Target, an HMA domain-containing protein: MTSHRYEFRIAGHLAPSTREAFEGMTVRDAPPETVVRGTVVDDAHLHGVLALIQDLGLQVVAVQRVED

Starting antibody Fv, numbered sequentially along each chain: VH: QVQLVQSGAEVKKPGSSVKVSCKASGYTFTDSWINWVRQAPGQGLEWMGRIDPKYGRTDYNGKFKGRVTITADKSTSTAYMELSSLRSEDTAVYYCARRDVYDIADYYWGQGTLVTVSS VL: DIVMTQTPLSLPVTPGEPASISCRSSKSLQYFFGSNFLYWYLQKPGQSPQLLIYQASKRASGVPDRFSGSGSGTDFTLKISRVEAEDVGVYYCAQSLQGSQTFGGGTKVEIK

All structures and binding outcomes here are predictions drawn from modelled interfaces, and none has been measured.

## Variant 1: heavy I104T, light S35T

Heavy Ile104, in CDR-H3, rests against target Ser17 and Thr18, with a backbone hydrogen bond to Thr18. Light Ser35, in CDR-L1, hydrogen-bonds to the backbone of target Ala21. Making both threonine suggests far poorer predicted binding, so the starting design remains the current lead. No reliable complex emerges. Lost hydrophobic surface at heavy 104 or crowding at light 35 could be responsible.

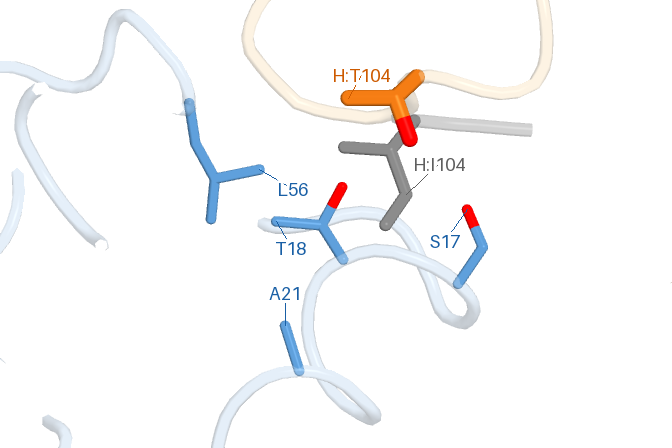
Heavy I104T near target Ser17, Thr18, Ala21 and Leu56, with the old side chain gray, the new one orange and the target blue. Here and below, any dashes link polar atoms that lie close in one sampled model; a bond that most other predictions lack is treated as absent in the text.

## Variant 2: light F37L

Light Phe37, in CDR-L1, lies against Leu52 and Leu56 of a target helix. When introduced into this binder, F37L improves predicted binding, and the variant becomes the current lead.

Leu37 keeps the Leu56 contact. Heavy Ile104 now also reaches target Leu56, the heavy Ala105 backbone bonds to target Ser17, and light Phe32 meets target Phe22. The smaller hydrophobic side chain may let neighbouring loops settle closer. That apparently outweighs losing heavy Tyr55's hydrogen bond to target Gln59 and light Lys58's salt bridge to target Glu20.

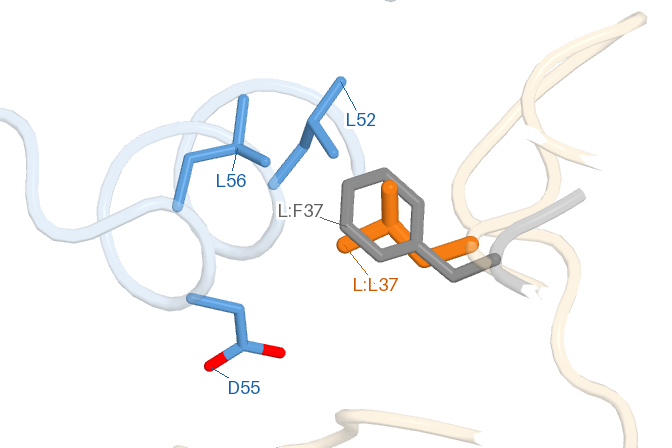
Light F37L near target Leu52, Asp55 and Leu56.

## Variant 3: heavy D103S, I104L

Heavy Asp103 touches target Ala15 and hydrogen-bonds to Ser17 and Thr18. Heavy Ile104 bonds to those two through its backbone and also contacts target Leu56. Together, these CDR-H3 mutations strongly disfavor predicted binding and are dropped. The model finds no convincing placement. Serine may be too short to replace aspartate at the start of the target helix, though leucine's different branching could contribute.

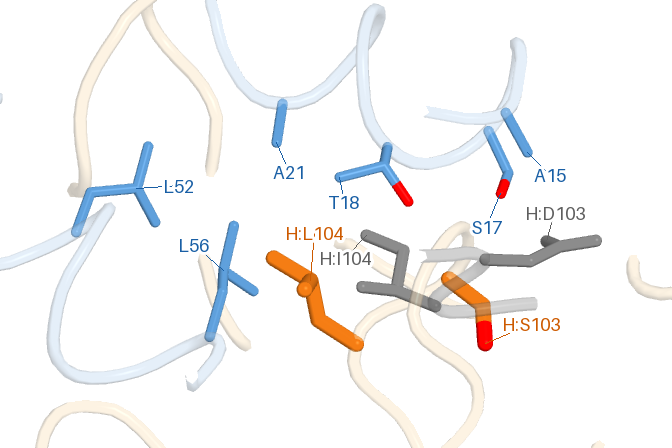
Heavy D103S and I104L, overlaid on the earlier pose, near target Ala15, Ser17, Thr18, Ala21, Leu52 and Leu56.

## Variant 4: light L37F, L97S

Light Leu37 contacts target Leu56, while light Leu97, in CDR-L3, only grazes target Asp55. The paired change seems to hurt predicted binding badly, and the current lead stays.

Phe37 regains target Leu52, and Ser97 still grazes Asp55. The heavy Ala105 bond and the light Phe32 contact gained in variant 2 both disappear. This fits the idea that a ring at light 37 hinders its neighbours, although L97S may share the cost.

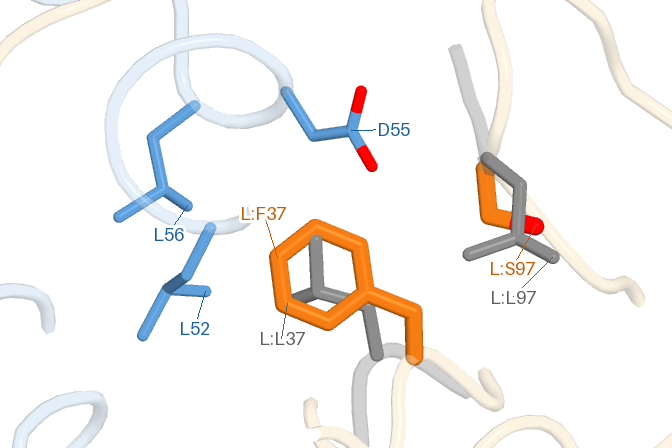
Light L37F and L97S near target Leu52, Asp55 and Leu56.

## Variant 5: heavy Y102W, light Y31S, G34S, S96D

Heavy Tyr102 lies against target Gly12, His13 and Leu58, and its backbone bonds to Ala15 and Thr18. Light Tyr31 covers target Gly48, Ala51, Leu52 and Asp55, hydrogen-bonding to the last. Light Gly34 and Ser96 skim target Glu23 and Asp55, respectively.

Modelling the four mutations suggests much poorer binding, with no dependable pose, and none is kept. Replacing two well-engaged tyrosines is a plausible cause, and Asp96 might also repel target Asp55.

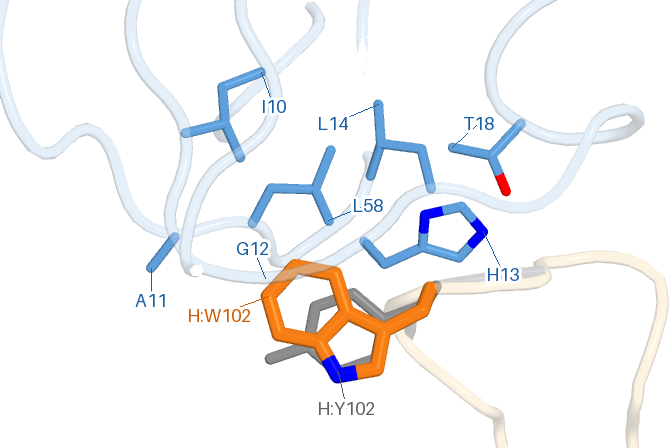
Heavy Y102W near target Ile10, Ala11, Gly12, His13, Leu14, Thr18 and Leu58.

## Variant 6: heavy I104M, light F33W, L37P, K58V

Heavy Ile104 contacts target Ser17, Thr18 and Leu56. Light Phe33 touches target His45, light Leu37 touches Leu56, and light Lys58 now forms a salt bridge with Glu23. When introduced together, these mutations severely impair predicted binding and are discarded. The complex is too uncertain to read. Proline could distort CDR-L1 and valine cannot form the salt bridge, but no single cause can be separated out.

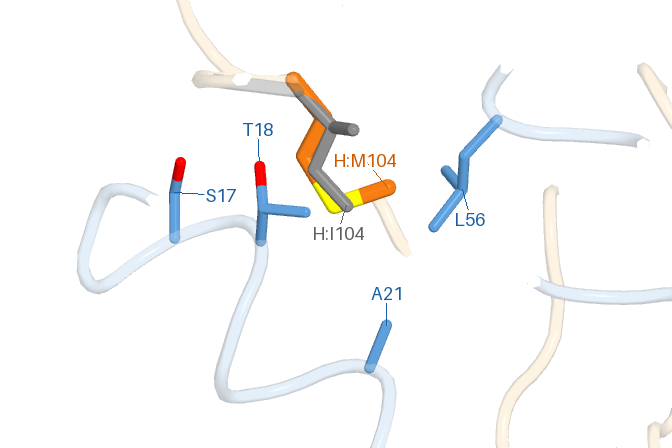
Heavy I104M near target Ser17, Thr18, Ala21 and Leu56.

## Variant 7: light S35V

Light Ser35 hydrogen-bonds to the backbone of target Ala21. S35V, within the binding region, disfavors predicted binding, leaving the current lead in place.

Val35 touches Ala21 but has no hydroxyl to bond with it. Heavy Ile104 and Ala105 also lose their backbone bonds to target Ser17, and heavy Trp33 leaves target Gly57. In this setting, a nonpolar contact apparently cannot make up for leaving the Ala21 backbone without its partner.

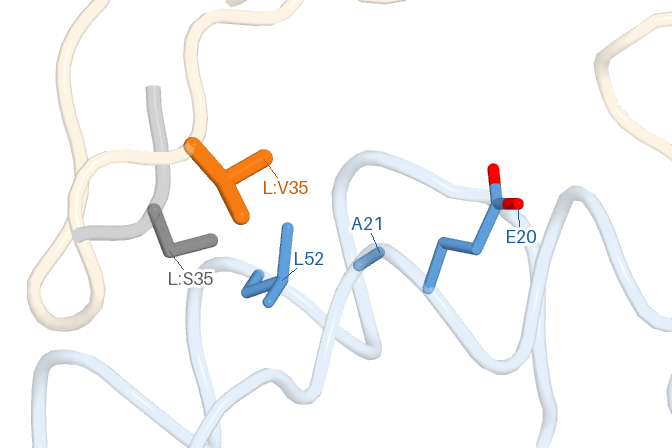
Light S35V near target Glu20, Ala21 and Leu52.

## Variant 8: heavy V101L, light Y31F

Heavy Val101 sits against target Leu58. Light Tyr31 lies along the target helix from Gly48 to Asp55, hydrogen-bonding to Asp55. The double change seems to hurt predicted binding greatly and is not retained. No trustworthy pose remains. Phenylalanine keeps the ring but lacks the hydroxyl, so the Asp55 bond may matter, though the larger Leu101 could also crowd CDR-H3.

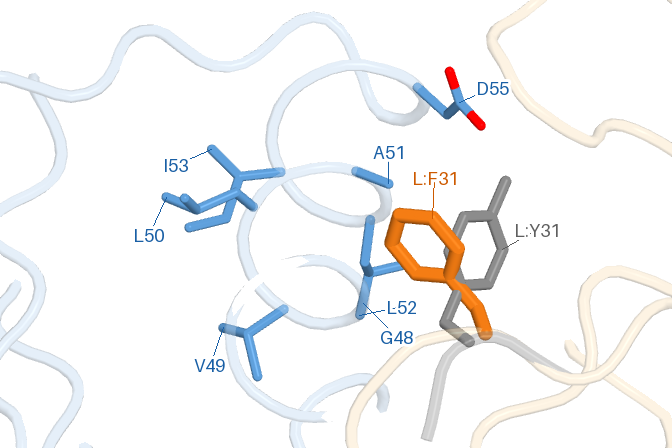
Light Y31F, overlaid on the earlier pose, near target Gly48, Val49, Leu50, Ala51, Leu52, Ile53 and Asp55.

## Variant 9: light G34S

Light Gly34, in CDR-L1, makes only glancing contact with target Glu23. Evaluating G34S suggests poorer predicted binding, so glycine stays.

Ser34 gains a hydrogen bond to Glu23, but heavy Val101 loses target Leu58 and heavy Ala105 loses its bond to target Ser17. Glycine may allow a loop shape that seats the whole binder better, which one added surface bond cannot offset.

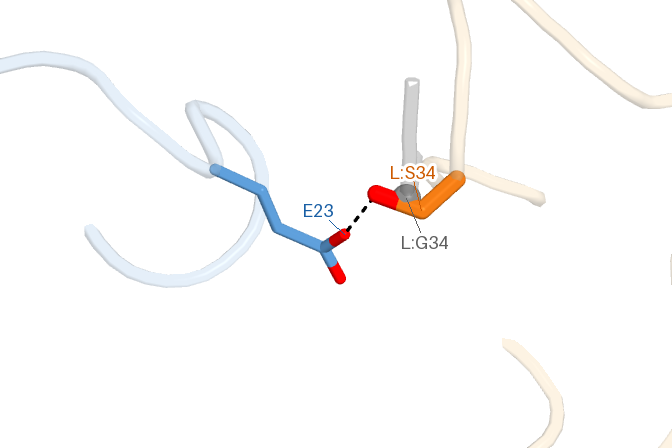
Light G34S near target Glu23.

## Variant 10: heavy D100G, I104P

Heavy Asp100 has no consistent target contact, while heavy Ile104 bonds through its backbone to target Ser17 and Thr18 and touches Leu56. When introduced into this binder, the pair sharply impairs predicted binding and is set aside. The model cannot place the variant with confidence. Proline lacks a backbone NH to donate, and glycine may loosen CDR-H3.

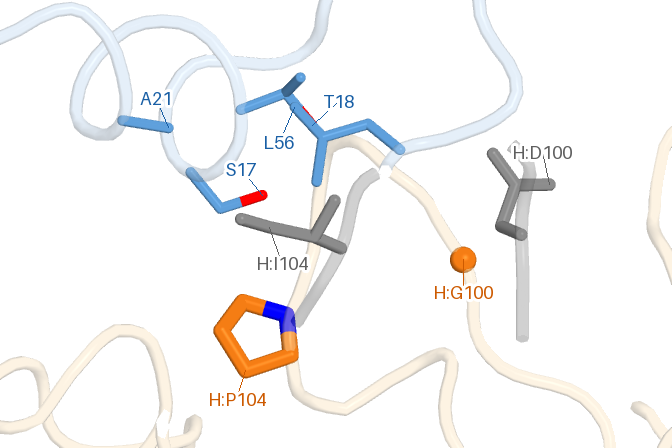
Heavy D100G and I104P, overlaid on the earlier pose, near target Ser17, Thr18, Ala21 and Leu56.

## Variant 11: light F33N, S35V

Light Phe33 rests against target His45, and light Ser35 bonds to the backbone of target Ala21. Together, these CDR-L1 mutations favor predicted binding, and the variant becomes the current lead.

Asn33 hydrogen-bonds to the backbone of target Ala21 and Glu23, while Val35 touches Ala21. Light Phe32 gains target Met25 and heavy Tyr102 gains Leu14. Heavy Arg99 and Val101 lose nonpolar contacts, and heavy Asp103 loses its bond to target Thr18.

S35V alone was unfavorable on the same background, so F33N makes the difference, by itself or in partnership. Asparagine probably takes over serine's backbone bonding, freeing light 35 to be hydrophobic.

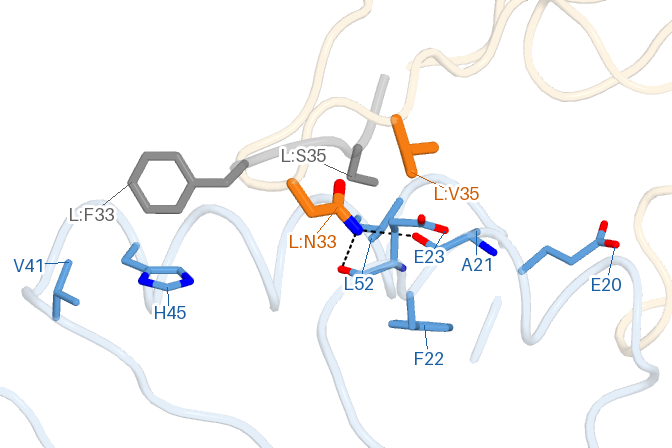
Light F33N and S35V near target Glu20, Ala21, Phe22, Glu23, Val41, His45 and Leu52.

## Variant 12: heavy D31S, light Q30K, N33F, V35S

Heavy Asp31 and light Gln30 make no lasting target contact. Light Asn33 bonds to the backbone of target Ala21 and Glu23, and light Val35 touches Ala21. The combined change seems to hurt predicted binding considerably, and the current lead holds.

Ser35 recovers its Ala21 bond, but Phe33 only leans against Glu23. Heavy Val101 and Asp103 regain their earlier contacts, while those to target Leu14 and Met25 vanish. Undoing the Asn33 and Val35 pairing is the likeliest cause, although the other mutations, still out of contact, could act indirectly.

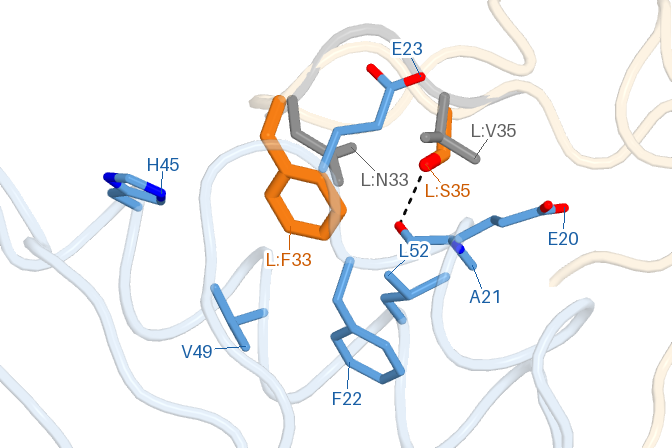
Light N33F and V35S near target Glu20, Ala21, Phe22, Glu23, His45, Val49 and Leu52.

## Variant 13: heavy W33Y, D103S

Heavy Trp33, in CDR-H1, touches target Gly57 and bonds to its backbone. Heavy Asp103 touches target Ala15 and bonds to Ser17. Modelling the pair suggests far poorer binding, and neither mutation is kept. As in variant 3, a design carrying D103S has no clear pose. That points toward a role for aspartate, though both variants include another mutation.

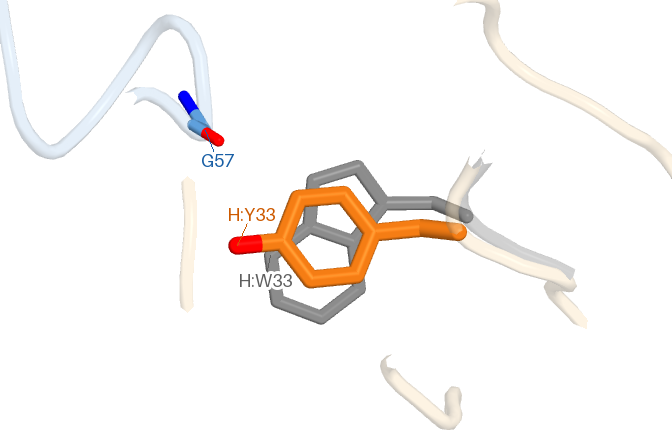
Heavy W33Y, overlaid on the earlier pose, near target Gly57.

## Variant 14: heavy S32A, Y107I, light S96T, L97S

Heavy Ser32 and Tyr107 have no regular contact with the target. Light Ser96 brushes target Asp55, and light Leu97 rests against it. When introduced together, the four mutations improve predicted binding, and the variant becomes the current lead.

The new heavy residues remain out of contact, light Thr96 and Ser97 only brush Asp55, and heavy Tyr102 loses target Leu58. These contacts do not explain the gain. They may hide subtle changes in loop shape, and the result shows that L97S, also present in variant 4, can be tolerated.

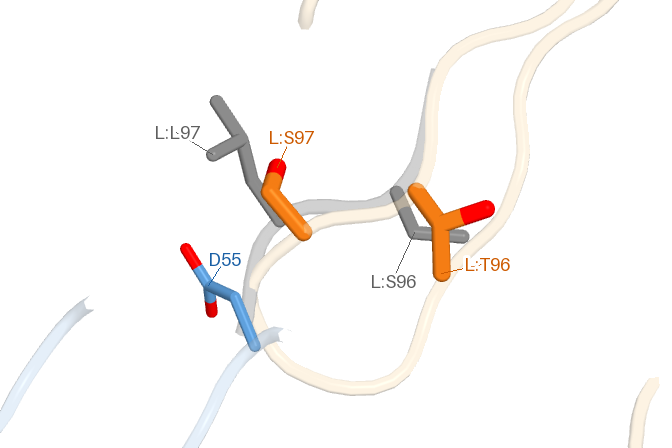
Light S96T and L97S near target Asp55.

## Variant 15: heavy I104L, light N33F

Heavy Ile104 contacts target Ser17, Thr18 and Leu56, and light Asn33 bonds to the backbone of target Ala21 and Glu23. These two mutations in the binding region strongly disfavor predicted binding and are dropped.

Leu104 keeps the backbone bonds and most of the nonpolar contact. Phe33, however, has no stable partner, and light Phe32 loses target Met25 and Gly48. New contacts with target Leu52 and Leu58 do not compensate. Losing asparagine is the likelier cause, since valine at light 35 cannot replace its hydrogen bonds.

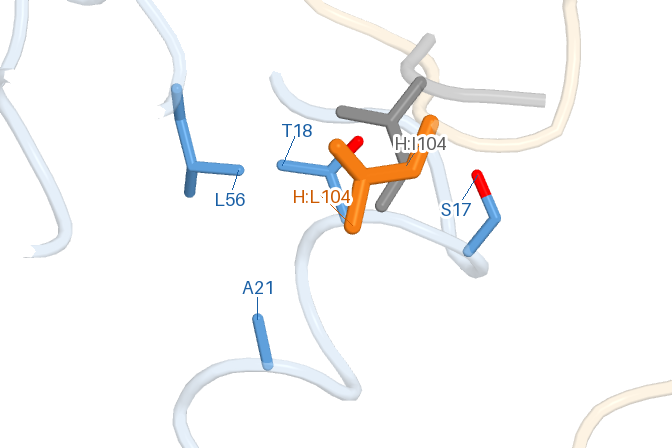
Heavy I104L near target Ser17, Thr18, Ala21 and Leu56.

## Final design

Variant 14 is the best overall, with a confidently modelled interface and far better predicted binding than the start. It carries heavy S32A and Y107I, and light F33N, S35V, F37L, S96T and L97S.

Final sequence: VH: QVQLVQSGAEVKKPGSSVKVSCKASGYTFTDAWINWVRQAPGQGLEWMGRIDPKYGRTDYNGKFKGRVTITADKSTSTAYMELSSLRSEDTAVYYCARRDVYDIADIYWGQGTLVTVSS VL: DIVMTQTPLSLPVTPGEPASISCRSSKSLQYFNGVNLLYWYLQKPGQSPQLLIYQASKRASGVPDRFSGSGSGTDFTLKISRVEAEDVGVYYCAQTSQGSQTFGGGTKVEIK

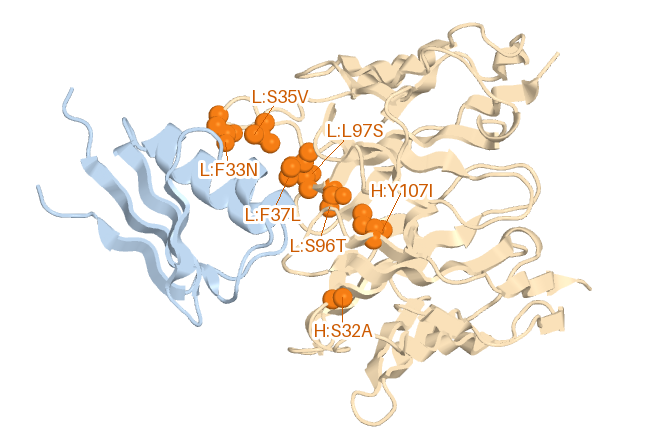
The final complex, with the target pale blue, the binder pale orange and side chains that differ from the start as orange spheres.

## What the predictions favor

On the heavy chain, the predictions favor keeping Tyr102, Asp103 and Ile104. They supply an aromatic ring against target Gly12 to Leu14, a hydrogen-bond acceptor for Ser17 and a branched hydrophobic group against Thr18 and Leu56. Their backbone also bonds to target Ala15, Ser17 and Thr18, while heavy Arg99 bonds to the Leu56 backbone. Every variant altering heavy 102 to 104 fares much worse, though always with other mutations present.

On the light chain, CDR-L1 carries most of the interface. The models favor Tyr31 for its ring against target Leu52 and its hydrogen bond to Asp55, and retain Phe32 across target Met25, His45, Gly48, Val49 and Leu52. They prefer leucine to phenylalanine at light 37, beside target Leu56. The target backbone at Ala21 and Glu23 appears to need a polar partner, best supplied here by light Asn33 alongside Val35.

The predictions argue against valine at light 35 without that asparagine, serine in place of light Gly34 and, less certainly, proline in the contact loops or loss of the light Tyr31 hydroxyl.